Researcher: The nanobody covers a patch of mostly nonpolar strands and loops, with a few basic side chains, on a DUF3617 domain-containing protein from a Betaproteobacteria bacterium.

The target is: MRKWMLVATAVWPLLAQAAQIEPGSWEFTVDMKAEGLGAFQPKPGPIVNTRCITPEQASNPAKVMSEAGARGECQFSNERDTGSEFSFDVRCKGRVPMEGSGKMRYSATTMDGDISLDGDAQGMRFTTRSHVSAKRLGPCTS

The starting binder is: QVQLQESGGGLVQPGGSLRLSCAASGTNVDDSLMGWYRQAPGKERELVASIFLGRFIHYAESVEGRFTISRDNVKNTLYLQMNSLKPEDTAMYYCRDVFSGSWGQGTQVTVSS

Backbone model:
């Protein structure tokens, strides 16, 4: 058997670890700007909240990040790793369908990225741009 | 067929508090752009506070720091907590689902000494 097959096997664990965040209690900071809402534009500025991320959710960091701005079931495509960034396209179904793209960097305990979504609420077309940063605080307490 | 029903208005002295409720059906308050508006006699209806997708909040400058918009997704109900009320807050208050364009019938708030 060739020695280079064993080297290929050793690379797998590093790639798998880089693709996940750690489950637990996470603090999310979301800074969203919207256009197309007219006089009802929300004030720009960060919102801070804490969310318990389950092991199932932790295996899909792009979904965790995109849920900051989207409602409904979301599908991801065109996932790309550009070296220092991970990027994707997203489409969410629901009463207010939304679609767009995002990019992020993450580790086991941090997440930082941007997502842009277009929505259409019964002819009211709007866009959102969200900067999301997050950090793990520890185990879920409640 | 979005339906919105406000309650909680009344007569209160300056400096008092009231909590308005808006029970919604035919829409989900966390999936929309929800707003509280008011109309004083002889004035145009104005936006007081709004909440977008249950999270992103805007207040009119005249009420910021005194009013708090919130919602209960289980009850599908929008709230406006009004503290430190002033006579100029006297108005008919309306709930709106901006995405559907639907309005409630309104609830009167009167602040007088």
């Amino acid at each position: 058997m060739r020695k280079w097959m064993l080297v290929a096997t050793a690379v797998w664990p590093l790639l798998a670890q880089a693709a996940q965040i750690e489950p637990g209690s996470w603090e999310f900071t979301v800074d969203m700007k919207a256009e197309g809402l007219g006089a009802f534009q929300p004030k720009p500025g960060p919102i801070v909240n804490t969310r318990c991320i389950t092991p199932e959710q932790a295996s899909n960091p792009a979904k965790v990040m995109s849920e900051a701005g989207a409602r409904g079931e979301c599908q991801f495509s065109n996932e790309r790793d550009t070296g220092s960034e991970f990027s994707f396209d997203v489409r969410c179904k629901g009463r207010v369908p939304m679609e767009g793209s995002g990019k992020m960097r993450y580790s086991a305990t941090t997440m930082d990225g941007d997502i842009s979504l277009d929505g259409d609420a019964q002819g009211m077309r709007f866009t959102t741009r969200s900067h999301v940063s997050a950090k793990r605080l520890g185990p879920c307490t409640s | 067929q979005v339906q919105l029903q406000e309650s909680g208005g009344g007569l209160v002295q300056p400096g008092g508090s009231l909590r308005l409720s808006c029970a919604a059906s035919g829409t989900n308050v966390d999936d929309s752009l929800m707003g509280w508006y008011r109309q004083a006699p002889g004035k145009e209806r104005e936006l007081v506070a709004s909440i977008f997708l249950g999270r992103f909040i805007h207040y009119a400058e005249s009420v910021e720091g005194r009013f708090t918009i919130s919602r209960d997704n289980v009850k599908n109900t929008l709230y406006l907590q009004m503290n430190s009320l002033k006579p100029e807050d006297t108005a008919m208050y309306y709930c709106r689902d901006v995405f559907s364009g639907s309005w409630g019938q309104g609830t009167q708030v009167t602040v007088s000494s």

Modeller: All structures and outcomes here are computed predictions, with no experimental measurement behind them. Numbering runs sequentially along each chain, without an antibody scheme. Each candidate edits the best binder so far, called the reference, and is compared with it.

Researcher: In CDR3, Asp97 only grazes target Arg95. What does aspartate 97 to valine do?

Modeller: It ranks far lower, with no reliable placement on the target. The negative charge may matter more than that marginal contact suggests.

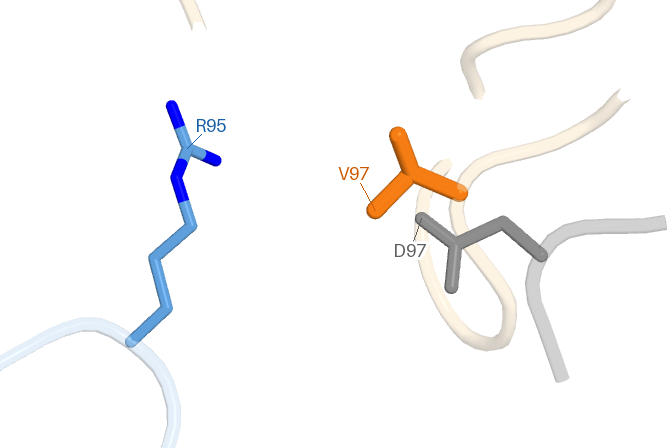
Aspartate 97 to valine beside target Arg95, with the old side chain gray, the new one orange and the target blue. Dashes in these pictures mark polar contacts in a single prediction; the text counts only contacts that most of the models share.

Researcher: And phenylalanine 99 to leucine? This CDR3 ring lies against target Leu37, Val96, Ala121, Met124 and Phe126.

Modeller: That ranks higher and becomes the reference. Leu99 keeps only Ala121, but binder Phe52 shifts from target Met32 and Thr128 to Ala121, and binder Leu53 reaches target Val96 and Met98. A smaller side chain may let CDR2 settle better.

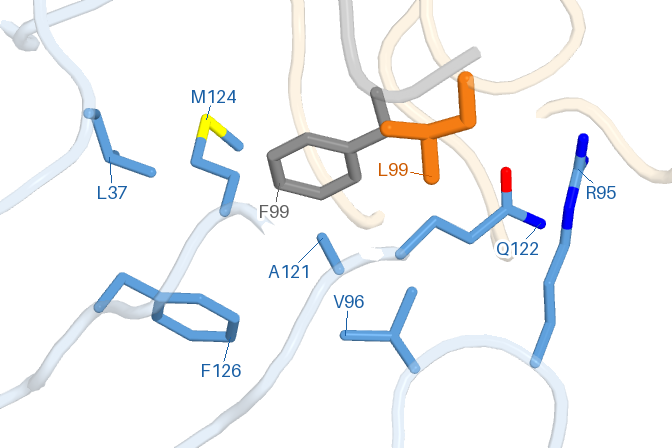
Phenylalanine 99 to leucine among target Leu37, Val96, Ala121, Met124 and Phe126.

Researcher: What about aspartate 31 to tryptophan, histidine 58 to asparagine and leucine 99 to asparagine? Asp31 in CDR1 skims target Arg95 and Val96, and Leu99 touches target Ala121. His58 in CDR2 hydrogen-bonds to the target backbone at Ala39 and Gln41 and rests against Phe40.

Modeller: A large predicted loss, with no dependable complex. Losing the histidine's fit or the leucine's nonpolar contact could explain it, but the effects are inseparable.

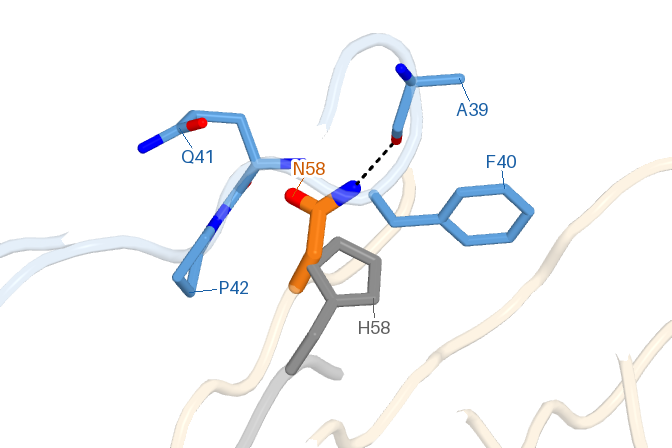
Histidine 58 to asparagine beside target Ala39, Phe40, Gln41 and Pro42.

Researcher: Take arginine 55 to glycine, histidine 58 to tryptophan and valine 98 to isoleucine. Arg55 in CDR2 hydrogen-bonds to target Ala68's backbone and touches Gly69, while His58 and CDR3's Val98 meet target Phe40.

Modeller: This underperforms badly in silico, and its position is uncertain. Larger side chains might crowd Phe40, though no edit is isolated.

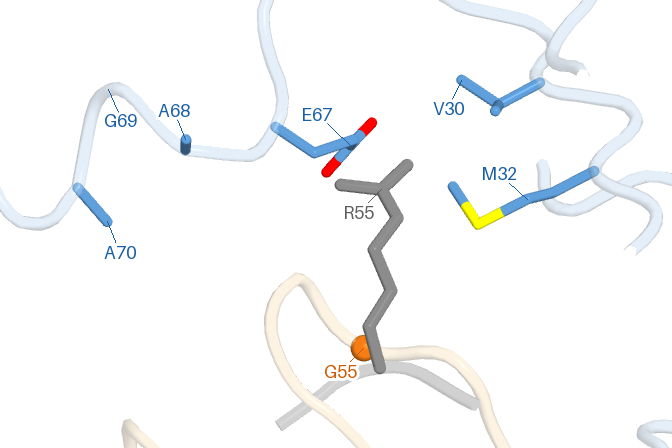
Arginine 55 to glycine near target Ala68 and Gly69.

Researcher: In this reference, Asp97 forms a salt bridge with target Arg95. How does aspartate 97 to tryptophan fare?

Modeller: It is expected to be a much weaker binder. Trp97 lies against Arg95, but the salt bridge goes, as do hydrogen bonds to Arg95 from binder Thr27 and Ser32. As with valine, the missing charge is the likely cause.

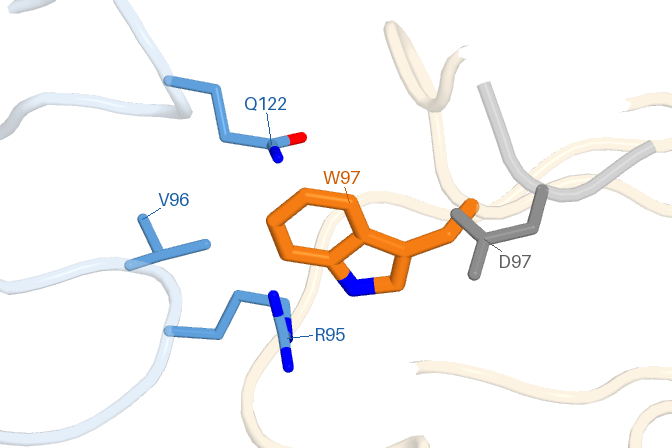
Aspartate 97 to tryptophan near target Arg95, Val96 and Gln122.

Researcher: And leucine 99 to aspartate, at the contact with target Ala121?

Modeller: It is predicted to be very harmful, and no clear binding arrangement emerges. A carboxylate probably pays heavily for shedding water beside this nonpolar patch.

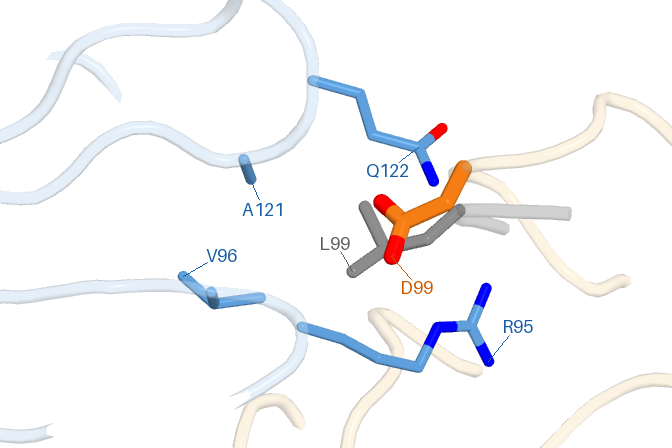
Leucine 99 to aspartate near target Val96, Ala121 and Gln122.

Researcher: Consider serine 32 to arginine, histidine 58 to threonine and leucine 99 to glutamine. Ser32 in CDR1 hydrogen-bonds to target Arg95, His58 holds the target's Phe40 loop, and Leu99 meets target Ala121.

Modeller: The candidate ranks lower. Arg32 hydrogen-bonds to target Gln122, and Gln99 to Ala121's backbone. Thr58 still touches the loop but lacks the backbone hydrogen bonds. The new bonds apparently fail to repay those lost.

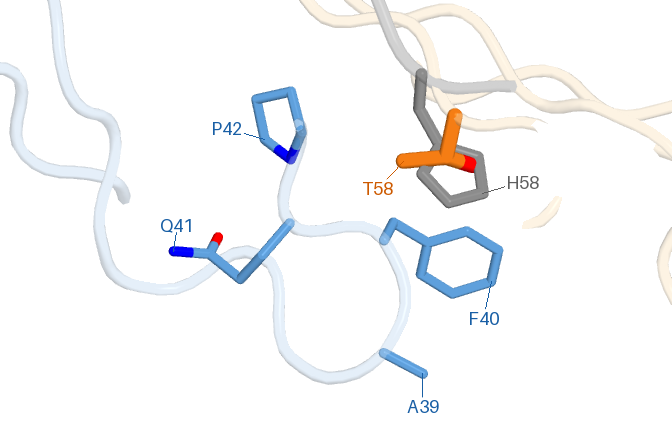
Histidine 58 to threonine beside target Ala39, Phe40 and Gln41.

Researcher: Ser50 in CDR2 sits against target Phe40. What comes of serine 50 to arginine?

Modeller: It is predicted to be harmless, without a gain, so Ser50 stays. Arg50 also touches Phe40, perhaps through its nonpolar stem, and contacts gained and lost elsewhere may balance.

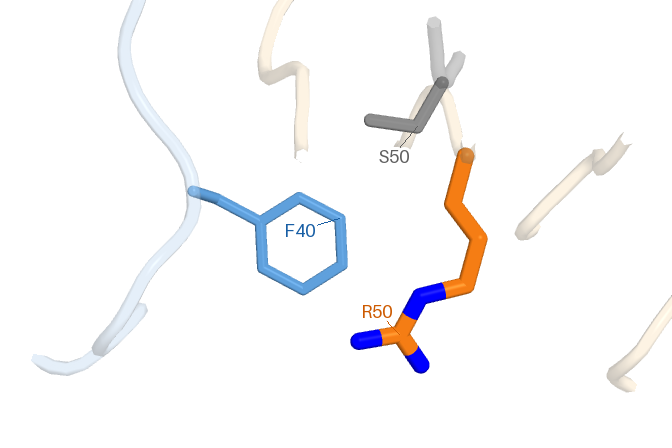
Serine 50 to arginine beside target Phe40.

Researcher: How about aspartate 30 to methionine, phenylalanine 56 to serine and leucine 99 to alanine? Asp30 in CDR1 pairs with target Arg71, Phe56 in CDR2 covers target Met32, Pro42 and Thr128, and Leu99 touches target Ala121.

Modeller: It ranks far lower and cannot be placed reliably. Removing a salt bridge and nonpolar bulk together probably costs too much.

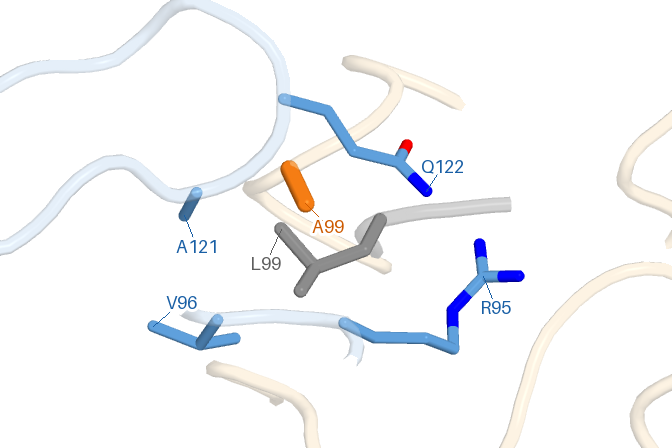
Leucine 99 to alanine near target Val96, Ala121 and Gln122.

Researcher: Next come aspartate 31 to leucine, leucine 33 to arginine and phenylalanine 52 to leucine. Asp31 grazes target Arg95 and Val96, CDR1's Leu33 meets target Phe40, and Phe52 lies among target Leu37, Val96, Ala121 and Phe126.

Modeller: The predicted loss is large, and the binder shifts. Leu31 remains peripheral, while Arg33 and Leu52 both touch Phe40. Losing the ring from its nonpolar site is one plausible cause, the added charge another.

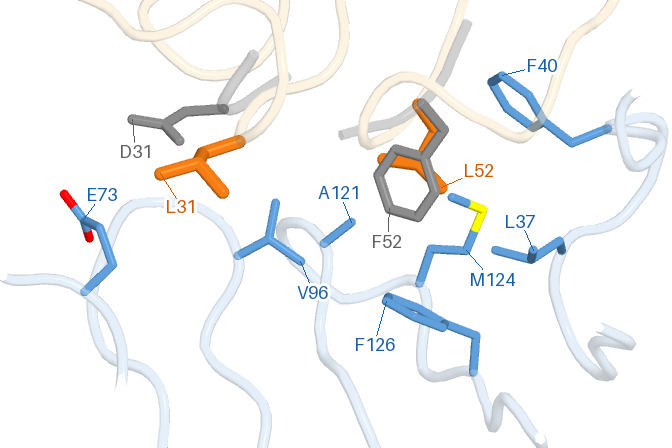
Phenylalanine 52 to leucine and aspartate 31 to leucine, with target Leu37, Phe40, Val96 and Phe126.

Researcher: What does leucine 33 to valine do alone, against target Phe40?

Modeller: It underperforms in silico. Val33 still touches Phe40, but binder Leu53 loses target Met98. The shorter branched side chain may alter how the binder sits.

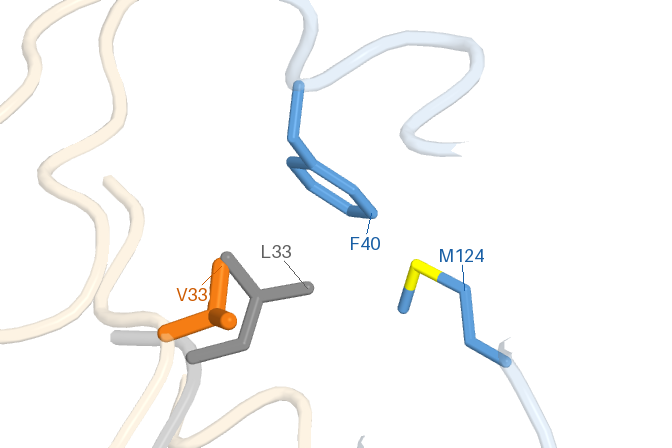
Leucine 33 to valine near target Phe40 and Met124.

Researcher: And threonine 27 to valine, arginine 55 to valine and phenylalanine 56 to leucine? Thr27 in CDR1 hydrogen-bonds to target Arg95, Arg55 to target Ala68's backbone, and Phe56 covers target Met32, Pro42 and Thr128.

Modeller: This outperforms the reference in silico, and all three edits carry forward. Val27 just brushes Arg95, Val55 grazes target Ile47, and Leu56 keeps Met32 and Pro42. Binder Glu64 gains packing against target Lys43, and binder Leu99 against target Gln122. Dropping a positive charge near target Arg71 may help, but no single edit can take credit.

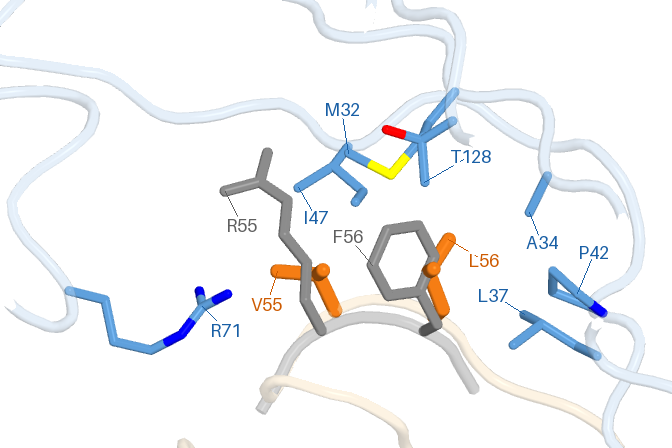
Phenylalanine 56 to leucine and arginine 55 to valine, with target Met32, Pro42, Ile47 and Arg71.

Researcher: What of leucine 33 to isoleucine, serine 50 to glycine and aspartate 97 to isoleucine? Leu33 touches target Phe40, Ser50 now hardly reaches it, and Asp97 pairs with target Arg95.

Modeller: Much weaker binding is expected, with no trustworthy complex. That fits the other losses at position 97, although the accompanying edits may contribute.

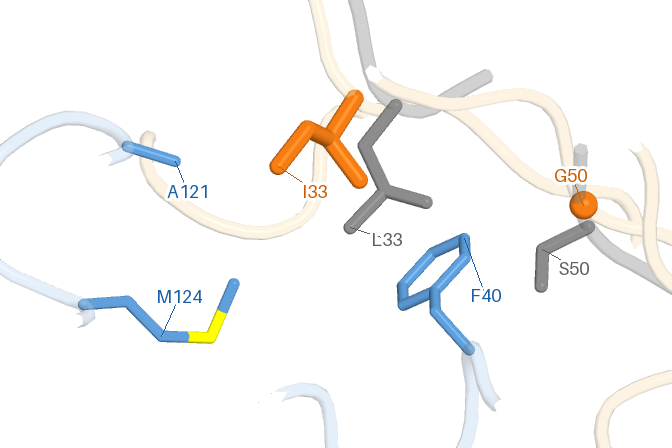
Leucine 33 to isoleucine and serine 50 to glycine, with target Phe40, Ala121 and Met124.

Researcher: And serine 50 to asparagine, at that faint contact with target Phe40?

Modeller: It ranks far lower. Asn50 still only skims Phe40, while binder Leu47, Phe52 and His58 lose contacts with target Phe40, Val96 and Ala39, respectively. Since arginine is tolerated in the earlier reference, size alone is no explanation, and the cause remains unclear.

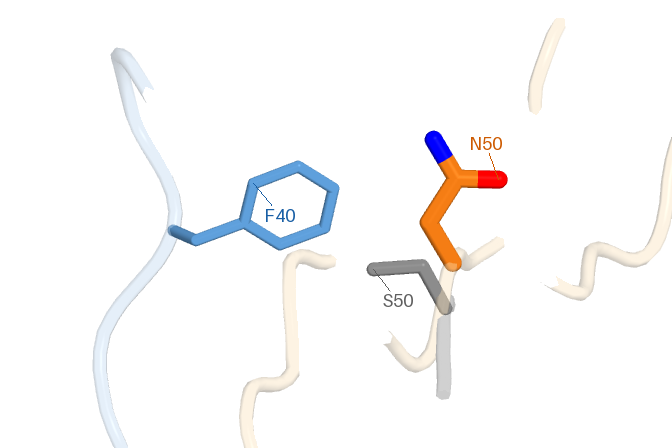
Serine 50 to asparagine beside target Phe40.

Researcher: Val27 only brushes target Arg95. What happens with valine 27 to threonine?

Modeller: It ranks about level, so Val27 stays. The hydrogen bond to Arg95 returns without evident benefit, suggesting that the earlier predicted gain comes from position 55, 56 or both.

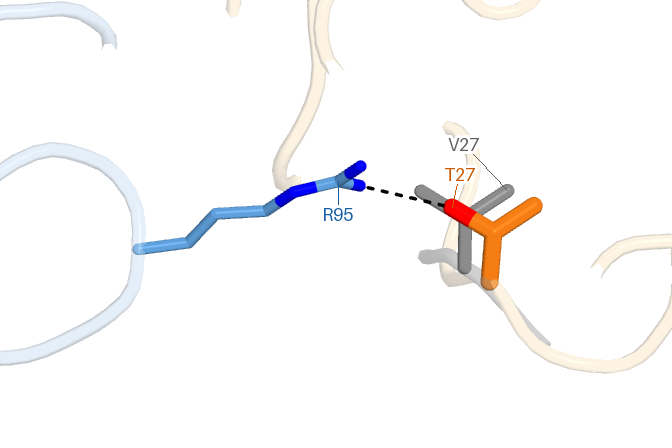
Valine 27 to threonine beside target Arg95.

Researcher: Consider aspartate 31 to asparagine, leucine 56 to glutamate and leucine 99 to isoleucine. Asp31 skims target Arg71, Arg95 and Val96, Leu56 covers target Met32 and Pro42, and Leu99 meets target Ala121 and Gln122.

Modeller: Together they are predicted to be very harmful, leaving the placement unresolved. A charge against nonpolar Met32 and Pro42 is a plausible cause, though it is not isolated.

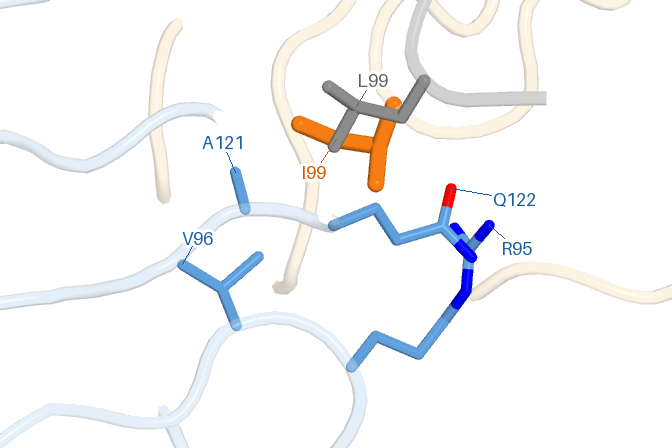
Leucine 99 to isoleucine near target Val96, Ala121 and Gln122.

Researcher: How does leucine 33 to phenylalanine fare, at the contact with target Phe40?

Modeller: It underperforms heavily in silico, although Phe33 keeps Phe40 and adds target Met124. The contacts do not explain this. With valine also ranking lower, the site may need leucine's particular shape.

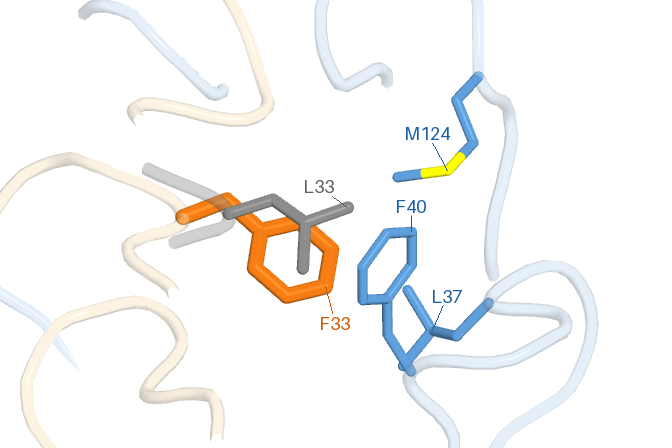
Leucine 33 to phenylalanine near target Leu37, Phe40 and Met124.

Researcher: Ile57 in CDR2 shares a backbone hydrogen bond with target Lys43. What about isoleucine 57 to valine?

Modeller: It is predicted to be neutral, and Ile57 stays. Val57 makes only light contact with target Pro42 and Lys43, so trimming this side chain seems to matter little.

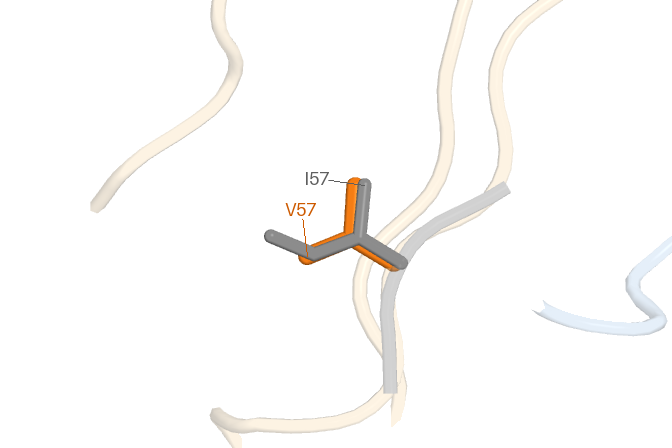
Isoleucine 57 to valine, with no target residue near enough to draw.

Researcher: Which design is best overall?

Modeller: The one combining phenylalanine 99 to leucine, threonine 27 to valine, arginine 55 to valine and phenylalanine 56 to leucine. It ranks far higher than the start, with moderate confidence in its predicted interface.

Its sequence is: QVQLQESGGGLVQPGGSLRLSCAASGVNVDDSLMGWYRQAPGKERELVASIFLGVLIHYAESVEGRFTISRDNVKNTLYLQMNSLKPEDTAMYYCRDVLSGSWGQGTQVTVSS

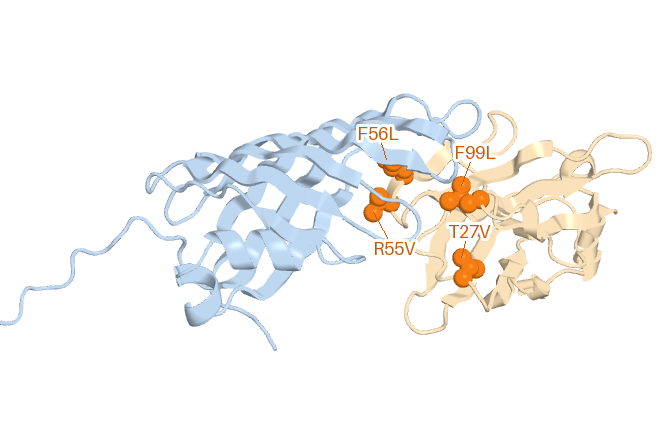
The whole final complex, with the target pale blue, the binder pale orange and side chains that differ from the start as orange spheres.

Researcher: What does this target want from a binder?

Modeller: The predictions favor nonpolar cover from binder Phe52, Leu53, Leu56 and Leu99 over the patch containing target Met32, Val96, Ala121 and Phe126. They surround target Phe40 with binder Leu33, Leu47, His58 and Val98, with the histidine also bonding to that loop's backbone. They favor an acid at binder position 97 facing target Arg95, and retain framework Glu64 against target Lys43.

Single edits best support the binder's Leu33, Asp97 and Leu99, while Phe52, Val55, Leu56 and His58 are informed only by combinations. Positions 27 and 57 tolerate conservative swaps. The predictions argue against removing the charge at 97, placing an acid at 99, using asparagine at 50, or shrinking or enlarging Leu33. At both 33 and 99, they prefer leucine to an aromatic ring that touches more of the target.